Review of a minibinder against a DUF4920 domain-containing protein

The target was a DUF4920 domain-containing protein.

Target sequence: MKKVFLSLLVAGFTLIANAQPPAGDAKPGEWYGEKITTDGAVAINDAVAKLSDGKEKVDGKIKAKITDVCPKKGCWLKLELANGETAMVKMKDYGFFLPVAAIGKTVVIDGEMKMKTTSVAELKHYAEDAKKSKEEIAKITEPKKEIRVEAKGIVIVE

Starting binder sequence: SEEEEEELMEEYEREMDRQFEIFRFLRQQIEQQPIESEEERRRLLQELRQRELQVMWNLWEDFDRRRQQLREERERRRQ

Computed backbone of the complex, before any changes:
Amino acid sequence: MKKVFLSLLVAGFTLIANAQPPAGDAKPGEWYGEKITTDGAVAINDAVAKLSDGKEKVDGKIKAKITDVCPKKGCWLKLELANGETAMVKMKDYGFFLPVAAIGKTVVIDGEMKMKTTSVAELKHYAEDAKKSKEEIAKITEPKKEIRVEAKGIVIVE
Amino acid sequence: SEEEEEELMEEYEREMDRQFEIFRFLRQQIEQQPIESEEERRRLLQELRQRELQVMWNLWEDFDRRRQQLREERERRRQ
Repeated sequence: MKKVFLSLLVAGFTLIANAQPPAGDAKPGEWYGEKITTDGAVAINDAVAKLSDGKEKVDGKIKAKITDVCPKKGCWLKLELANGETAMVKMKDYGFFLPVAAIGKTVVIDGEMKMKTTSVAELKHYAEDAKKSKEEIAKITEPKKEIRVEAKGIVIVE
Repeated sequence: SEEEEEELMEEYEREMDRQFEIFRFLRQQIEQQPIESEEERRRLLQELRQRELQVMWNLWEDFDRRRQQLREERERRRQ
């Protein structure tokens, strides 16, 4: 009698936890997606410099610090760049996710890095949607360039 | 088909990018306003972040649901 009642309590507790992002401490050596090695990784700002030199994309391994992880699912990340900017990471085919504990960690990412440009016209439209004044919208005169990464695999290194 | 999934994924990514940009403008508005204390500014930015995360979650849930439906339809057509 008592053992059956206790089993029901344990089952109910575990069902509540299923709605969370991936669990884990994101310790060094933990990996997500494809298992990769860290050899040949370059600092993200060096990879960014290659795009600025006119390359369409940069393939390979990059080393970077995670500044943000989606707290609901862990399906996107943000990486620290020089100058206070960030790069956005999507996981390939949205097939794997990272825990929130990965925030602040240094990782190696194997994937593809590209420049994304948002036009002046698109930026003005988004500013209208954000209820910016006509004066503020008129100040938007330059396109926005962002670094985007598609990750096949990620490993925590520190 | 896989082509339909790719189109759905591209639609999701466009909407996600649009929303990230809208929220970036909203954050800029808060940061540029004459707010009397840094604690009040931080609180407003935190509230805005929670709204942003909820919007992004809703976009993800809709995308994932529609992707699953496409996969189920593909399986039925192959039977």

All structures and changes in binding reported here were predicted by computation, not measured.

Trial 1 made R67G in the binder's second helix, where the arginine hydrogen-bonded to the backbone of target D93. In this variant, the binder's predicted hold on the target was far weaker, and no reliable binding arrangement emerged. Glycine cannot supply that side-chain bond and also tends to destabilize helices, so either effect could have been responsible.

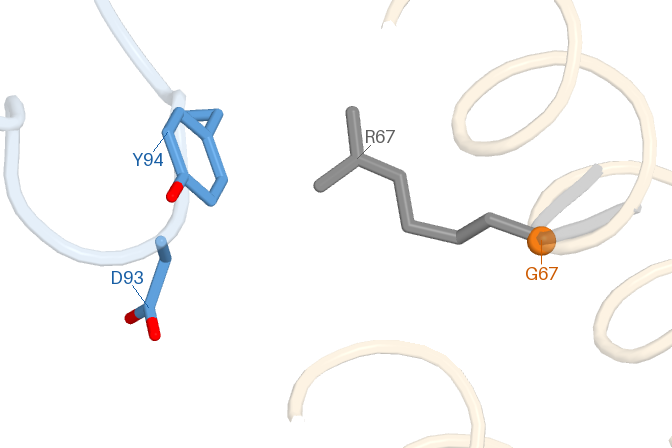
R67G superimposed on the earlier design's pose near target D93 and Y94, with the old side chain gray, the new residue orange and target residues blue. The close-ups each come from a single predicted structure, whose polar contacts are dashed; some don't hold up in repeat predictions, and the text doesn't count them.

Trial 2 made D17S in the first helix, replacing an aspartate that formed salt bridges with target K116 and R148. The substitution was roughly neutral with respect to predicted affinity. Serine hydrogen-bonded to R148, suggesting that a small polar group could stand in for the charge. The starting design remained the running best.

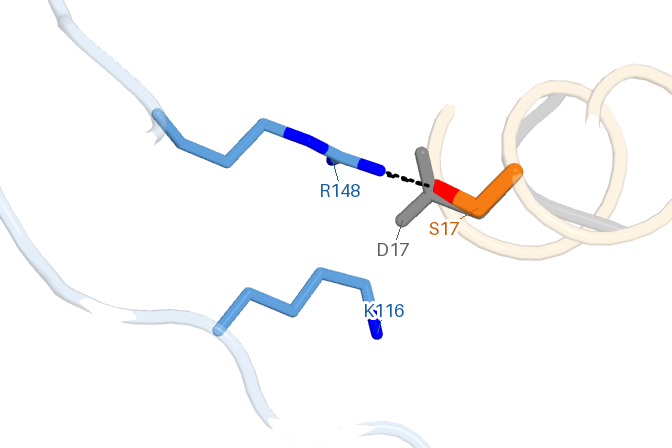
D17S with target K116 and R148.

Trial 3 made E21H in the first helix. The glutamate lay against target Y126 and formed a salt bridge with K144, but also sat near the like-charged E146. Versus the running best, E21H was predicted to bind better, and it was carried forward. Histidine hydrogen-bonded to target T118 and E146 and rested against T118 and Y126. Turning a repulsion into a hydrogen bond probably outweighed the lost salt bridge, even though binder D17 now lay close to E146.

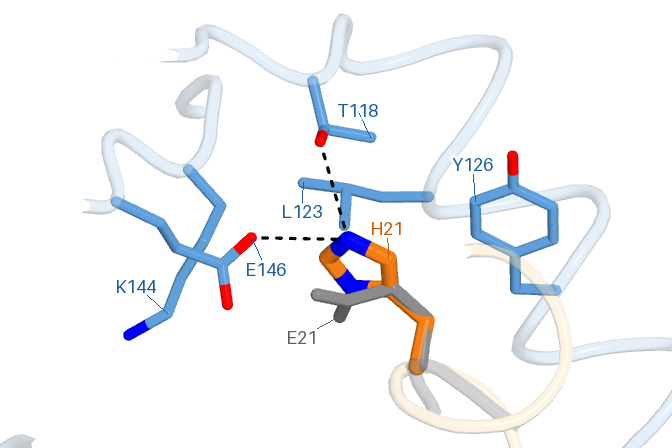
E21H among target T118, L123, Y126, K144 and E146.

Trial 4 made W60F in the second helix, where the tryptophan nestled among target K73, C75, Y94 and F97. Our calculations indicated that W60F strongly disfavored complex formation. Phenylalanine touched the same residues, so the contacts alone did not explain the loss. Its smaller ring may have filled the site less completely.

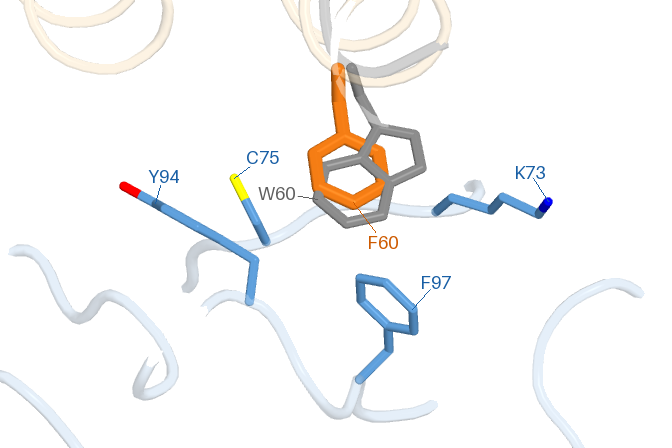
W60F among target K73, C75, Y94 and F97.

Trial 5 made F20M, replacing a first-helix ring that lay against target W76 and M88. For this variant, the predicted strength of binding persisted at about the same level, and F20 was kept. Methionine held on to M88 but not W76, while binder M16 also came into contact with M88 and binder D17 no longer sat near target E146. These small adjustments may have offset the missing ring.

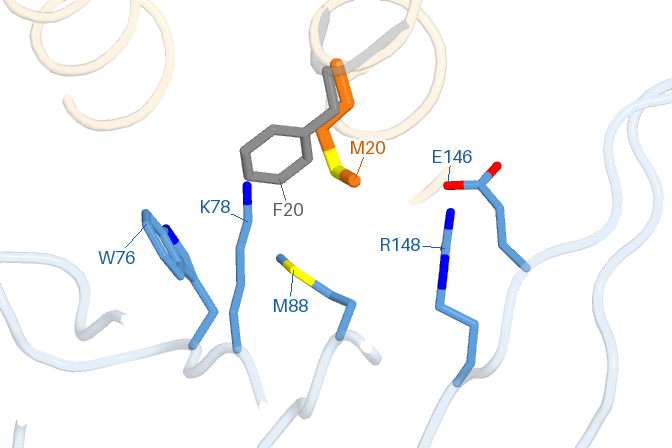
F20M with target W76, K78, M88, E146 and R148.

Trial 6 made Q32L in the first helix, where the glutamine only grazed target K132 and E136. Put simply, Q32L was predicted to make the binder stick far less tightly. Leucine found no stable partner and the binder shifted on the target, with binder D17 leaving target K116 and E146, and binder L53 leaving W76. A polar side chain may suit this charged edge better, but such faint original contacts did not explain so large an effect.

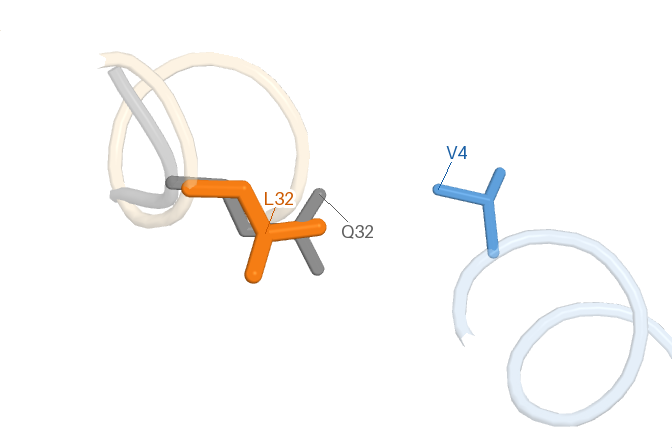
Q32L with target V4, the old binder superimposed on the new pose.

Trial 7 made L53E in the second helix, where the leucine rested on target P71 and W76. In the L53E variant, the computed hold on the target was much weaker. The complex could not be modelled with confidence. Proline and tryptophan offer a largely nonpolar surface, which would probably compensate a carboxylate poorly for the water it had to shed.

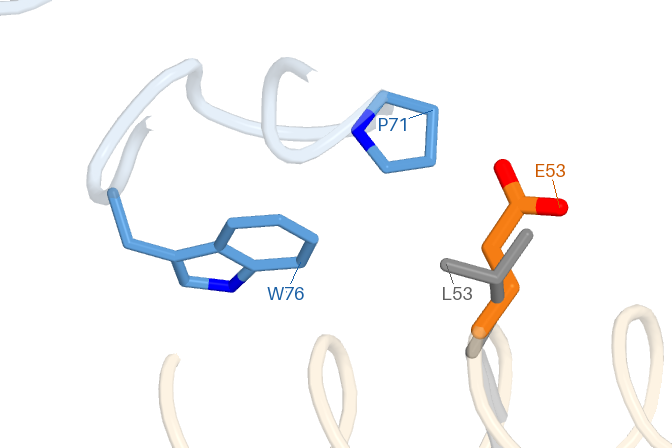
L53E overlaid on the earlier design's pose, beside target P71 and W76.

Trial 8 made M16Q, changing a first-helix methionine that brushed target W76 and Y94. The substitution was essentially neutral with respect to predicted affinity and was not adopted. Glutamine hydrogen-bonded to the backbone of target C75. A new hydrogen bond often does little more than replace one made to water, which may have been the case here.

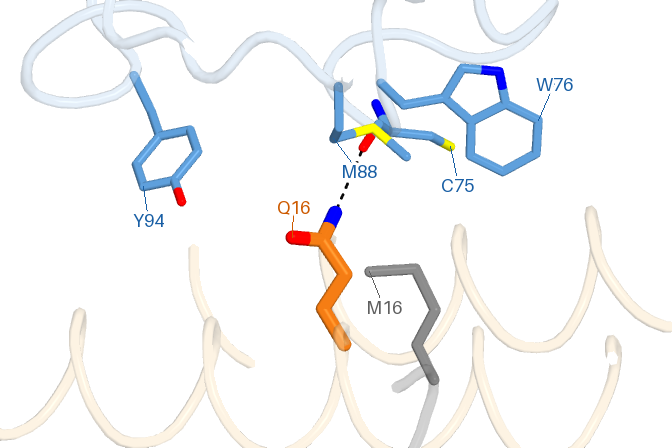
M16Q near target C75, W76, M88 and Y94.

Trial 9 made Q28E in the first helix, where the glutamine had only marginal contact with target K132. Versus the running best, Q28E was predicted to bind about equally well, and Q28 stayed. Glutamate likewise only skimmed the lysine, so the opposite charges were perhaps too loosely associated to matter.

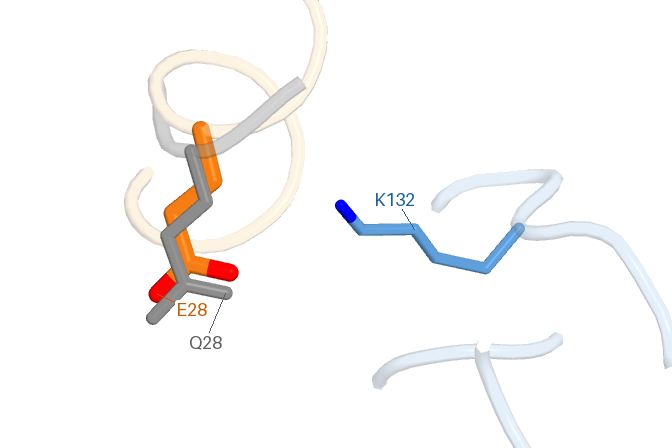
Q28E beside target K132.

Trial 10 made Q29I at the next position, whose glutamine also lightly touched target K132. Our calculations indicated that Q29I favored complex formation, and the design carrying both E21H and Q29I became the running best. Isoleucine settled against K132, and binder Q28 gained a hydrogen bond to the same residue. Lysine has a hydrocarbon stem beneath its charged tip, and covering that stem may have steadied the tip for its polar partner.

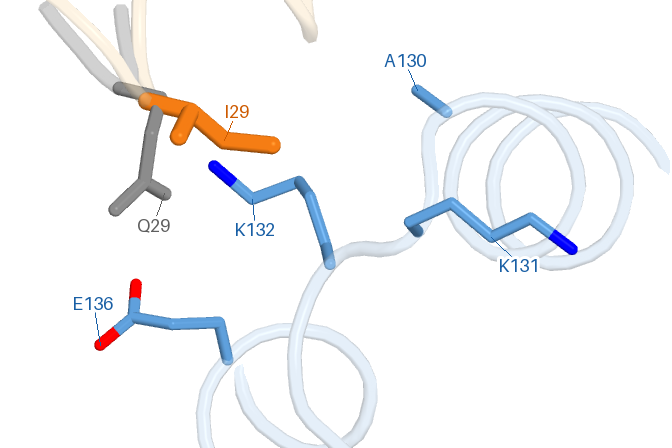
Q29I with target A130, K131, K132 and E136.

Trial 11 made E61Q at a second-helix position with no persistent target contact. For this variant, the modelled strength of binding stayed about the same, and E61 was retained. Glutamine did not engage the target either, so this charge apparently mattered little to the interface.

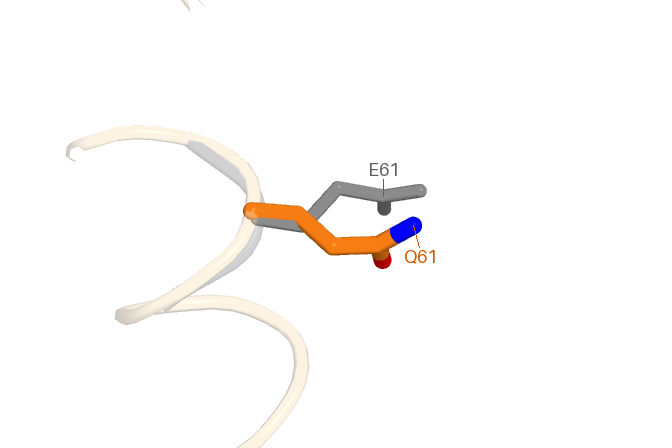
E61Q, with no target residue near enough to be drawn.

Trial 12 made W60F again, now in the design containing I29, where the tryptophan still sat among target K73, C75, Y94 and F97. The binder was predicted to stick far less tightly. This time the calculation gave no trustworthy placement. Together with trial 4, this suggested that the site needed tryptophan's larger ring system and that aromatic character alone was insufficient.

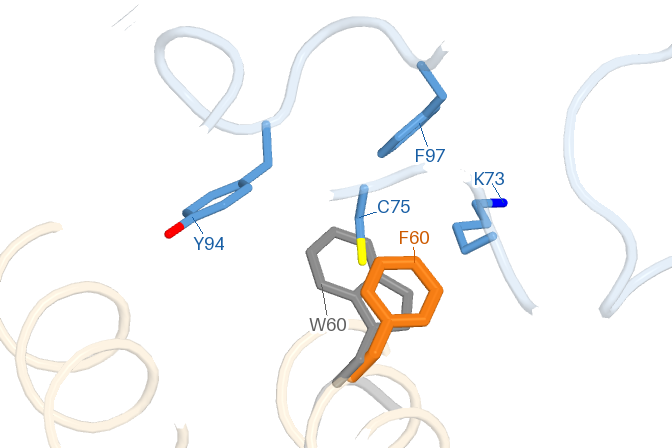
W60F placed on the earlier design's pose, with target K73, C75, Y94 and F97.

Trial 13 made F25R in the first helix. The phenylalanine was surrounded by target L123, Y126, A127, K132 and I140. In the F25R variant, the predicted hold on the target was far weaker, and the binder's position became uncertain. Arginine would have brought a positive charge into a mostly hydrophobic pocket bordered by a lysine, probably adding repulsion to the loss of nonpolar contact.

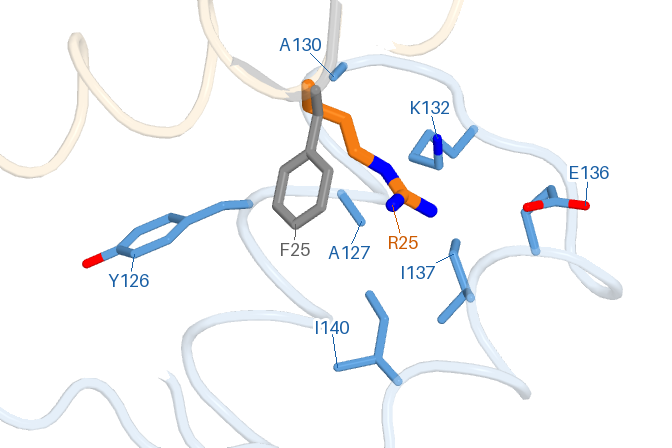
F25R set onto the earlier design's pose, with target Y126, A127, A130, K132, E136, I137 and I140.

Trial 14 returned to Q28E, now that the glutamine hydrogen-bonded to target K132. The substitution was about neutral with respect to computed affinity, so Q28 remained. Glutamate lay against K132 and formed a salt bridge with it. On a presumably exposed edge, that pairing seemed to be worth no more than the hydrogen bond it replaced.

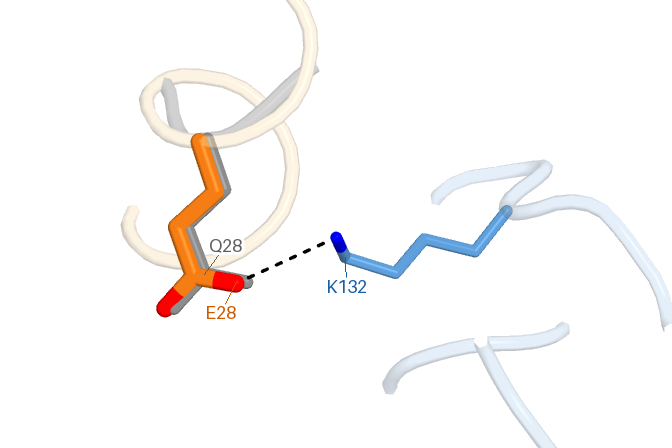
Q28E next to target K132.

Trial 15 made I22H in the first helix, where the isoleucine contacted target Y126, D129 and A130. Versus the running best, I22H was predicted to bind far worse. No dependable bound structure was obtained. A flat, polar ring probably fitted the tyrosine and alanine surface less well than a branched hydrocarbon, despite the nearby aspartate. Histidine's benefit at position 21 thus did not extend to its neighbor.

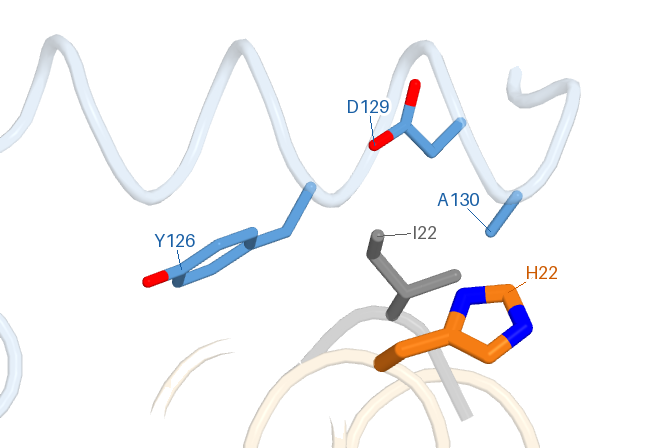
I22H with target Y126, D129 and A130.

Trial 16 made W57K in the second helix, where the tryptophan leaned on target A19 and K72. Our calculations indicated that W57K was roughly neutral toward complex formation, and W57 was kept. Lysine maintained contact with K72, despite their like charges, and lost A19. Its hydrocarbon stem may have supplied enough contact at a site that, unlike position 60, seemed to ask little of the ring.

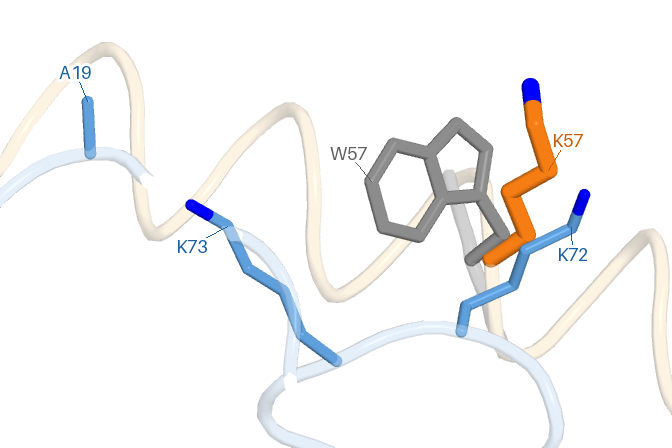
W57K near target A19, K72 and K73.

Trial 17 made Q28R, again replacing the glutamine that hydrogen-bonded to target K132. For this variant, the predicted strength of binding shrank sharply, and no convincing complex was found. Since glutamine and glutamate were both accommodated, the likeliest explanation was repulsion between arginine and K132, perhaps compounded by arginine's greater size.

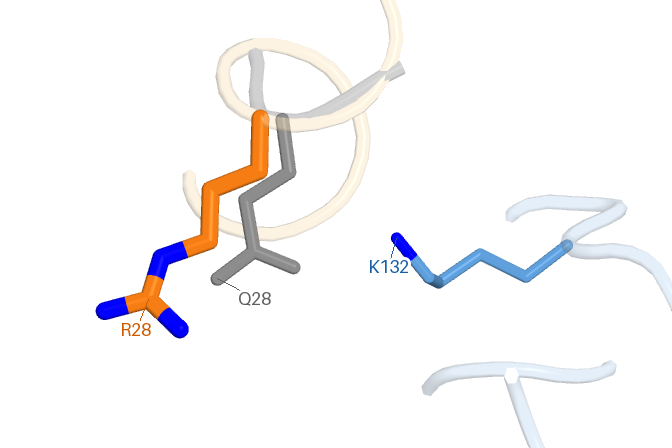
Q28R superimposed on the earlier design's pose, beside target K132.

Trial 18 made M9W early in the first helix, where the methionine rested against target Y94. Put simply, M9W was predicted to make the binder stick less tightly. Tryptophan reached target D93 as well as Y94, but binder E13 no longer lay against Y94, binder W57 lost target A19, and binder D17 moved away from target E146. The bulky ring may have disturbed the surrounding fit by more than its added contact repaid.

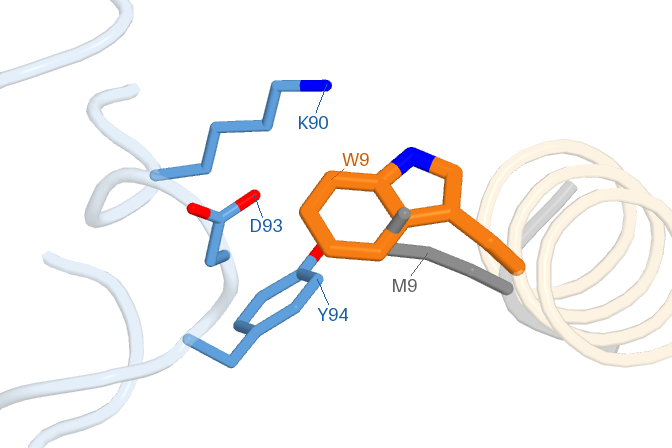
M9W with target K90, D93 and Y94.

Trial 19 made E13R in the first helix. The glutamate lay against target K90 and Y94, forming a salt bridge with the lysine and a hydrogen bond with the tyrosine. In the E13R variant, the predicted hold on the target was much weaker, and the binder could not be placed reliably. Reversing the charge probably turned the attraction to K90 into repulsion and sacrificed the bond to Y94.

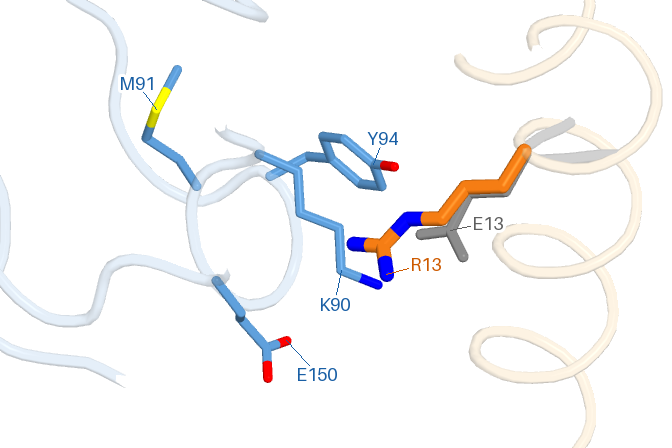
E13R overlaid on the earlier design's pose, with target K90, M91, Y94 and E150.

The best design overall carried E21H and Q29I. It was predicted to bind far better than the starting design, and its interface was modelled with confidence.

Final binder sequence: SEEEEEELMEEYEREMDRQFHIFRFLRQIIEQQPIESEEERRRLLQELRQRELQVMWNLWEDFDRRRQQLREERERRRQ

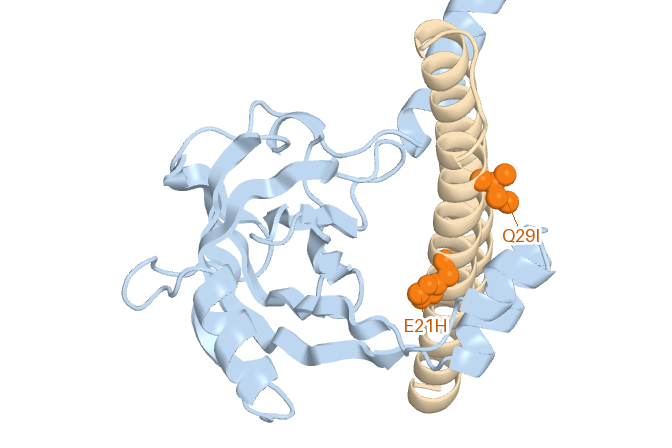
The whole final complex, with the target pale blue, the binder pale orange and the side chains that differ from the start as orange spheres.

The predictions favored a binder with well-fitted hydrophobic side chains on both helices: F25 in the pocket around target L123, Y126, A127 and I140, I22 against Y126 and A130, L53 on P71 and W76, and the full tryptophan ring of W60 against Y94 and F97. Among the binder's polar residues, they favored an acid at 13 facing target K90, arginine at 67 reaching the D93 backbone, and histidine at 21 bonding to T118 and E146. Around target K132, the preferred arrangement was a nonpolar isoleucine at binder position 29, glutamine or glutamate at 28, and the original glutamine at 32.

Binder positions 16, 17, 20, 57 and 61 each tolerated the single alternative tried, without predicted gain. The calculations argued against charged or polar replacements at 22, 25 and 53, a smaller ring at 60, a bulky ring at 9, leucine at 32, glycine at 67, and positive charge at 13 or 28, where the binder faced the target's K90 and K132.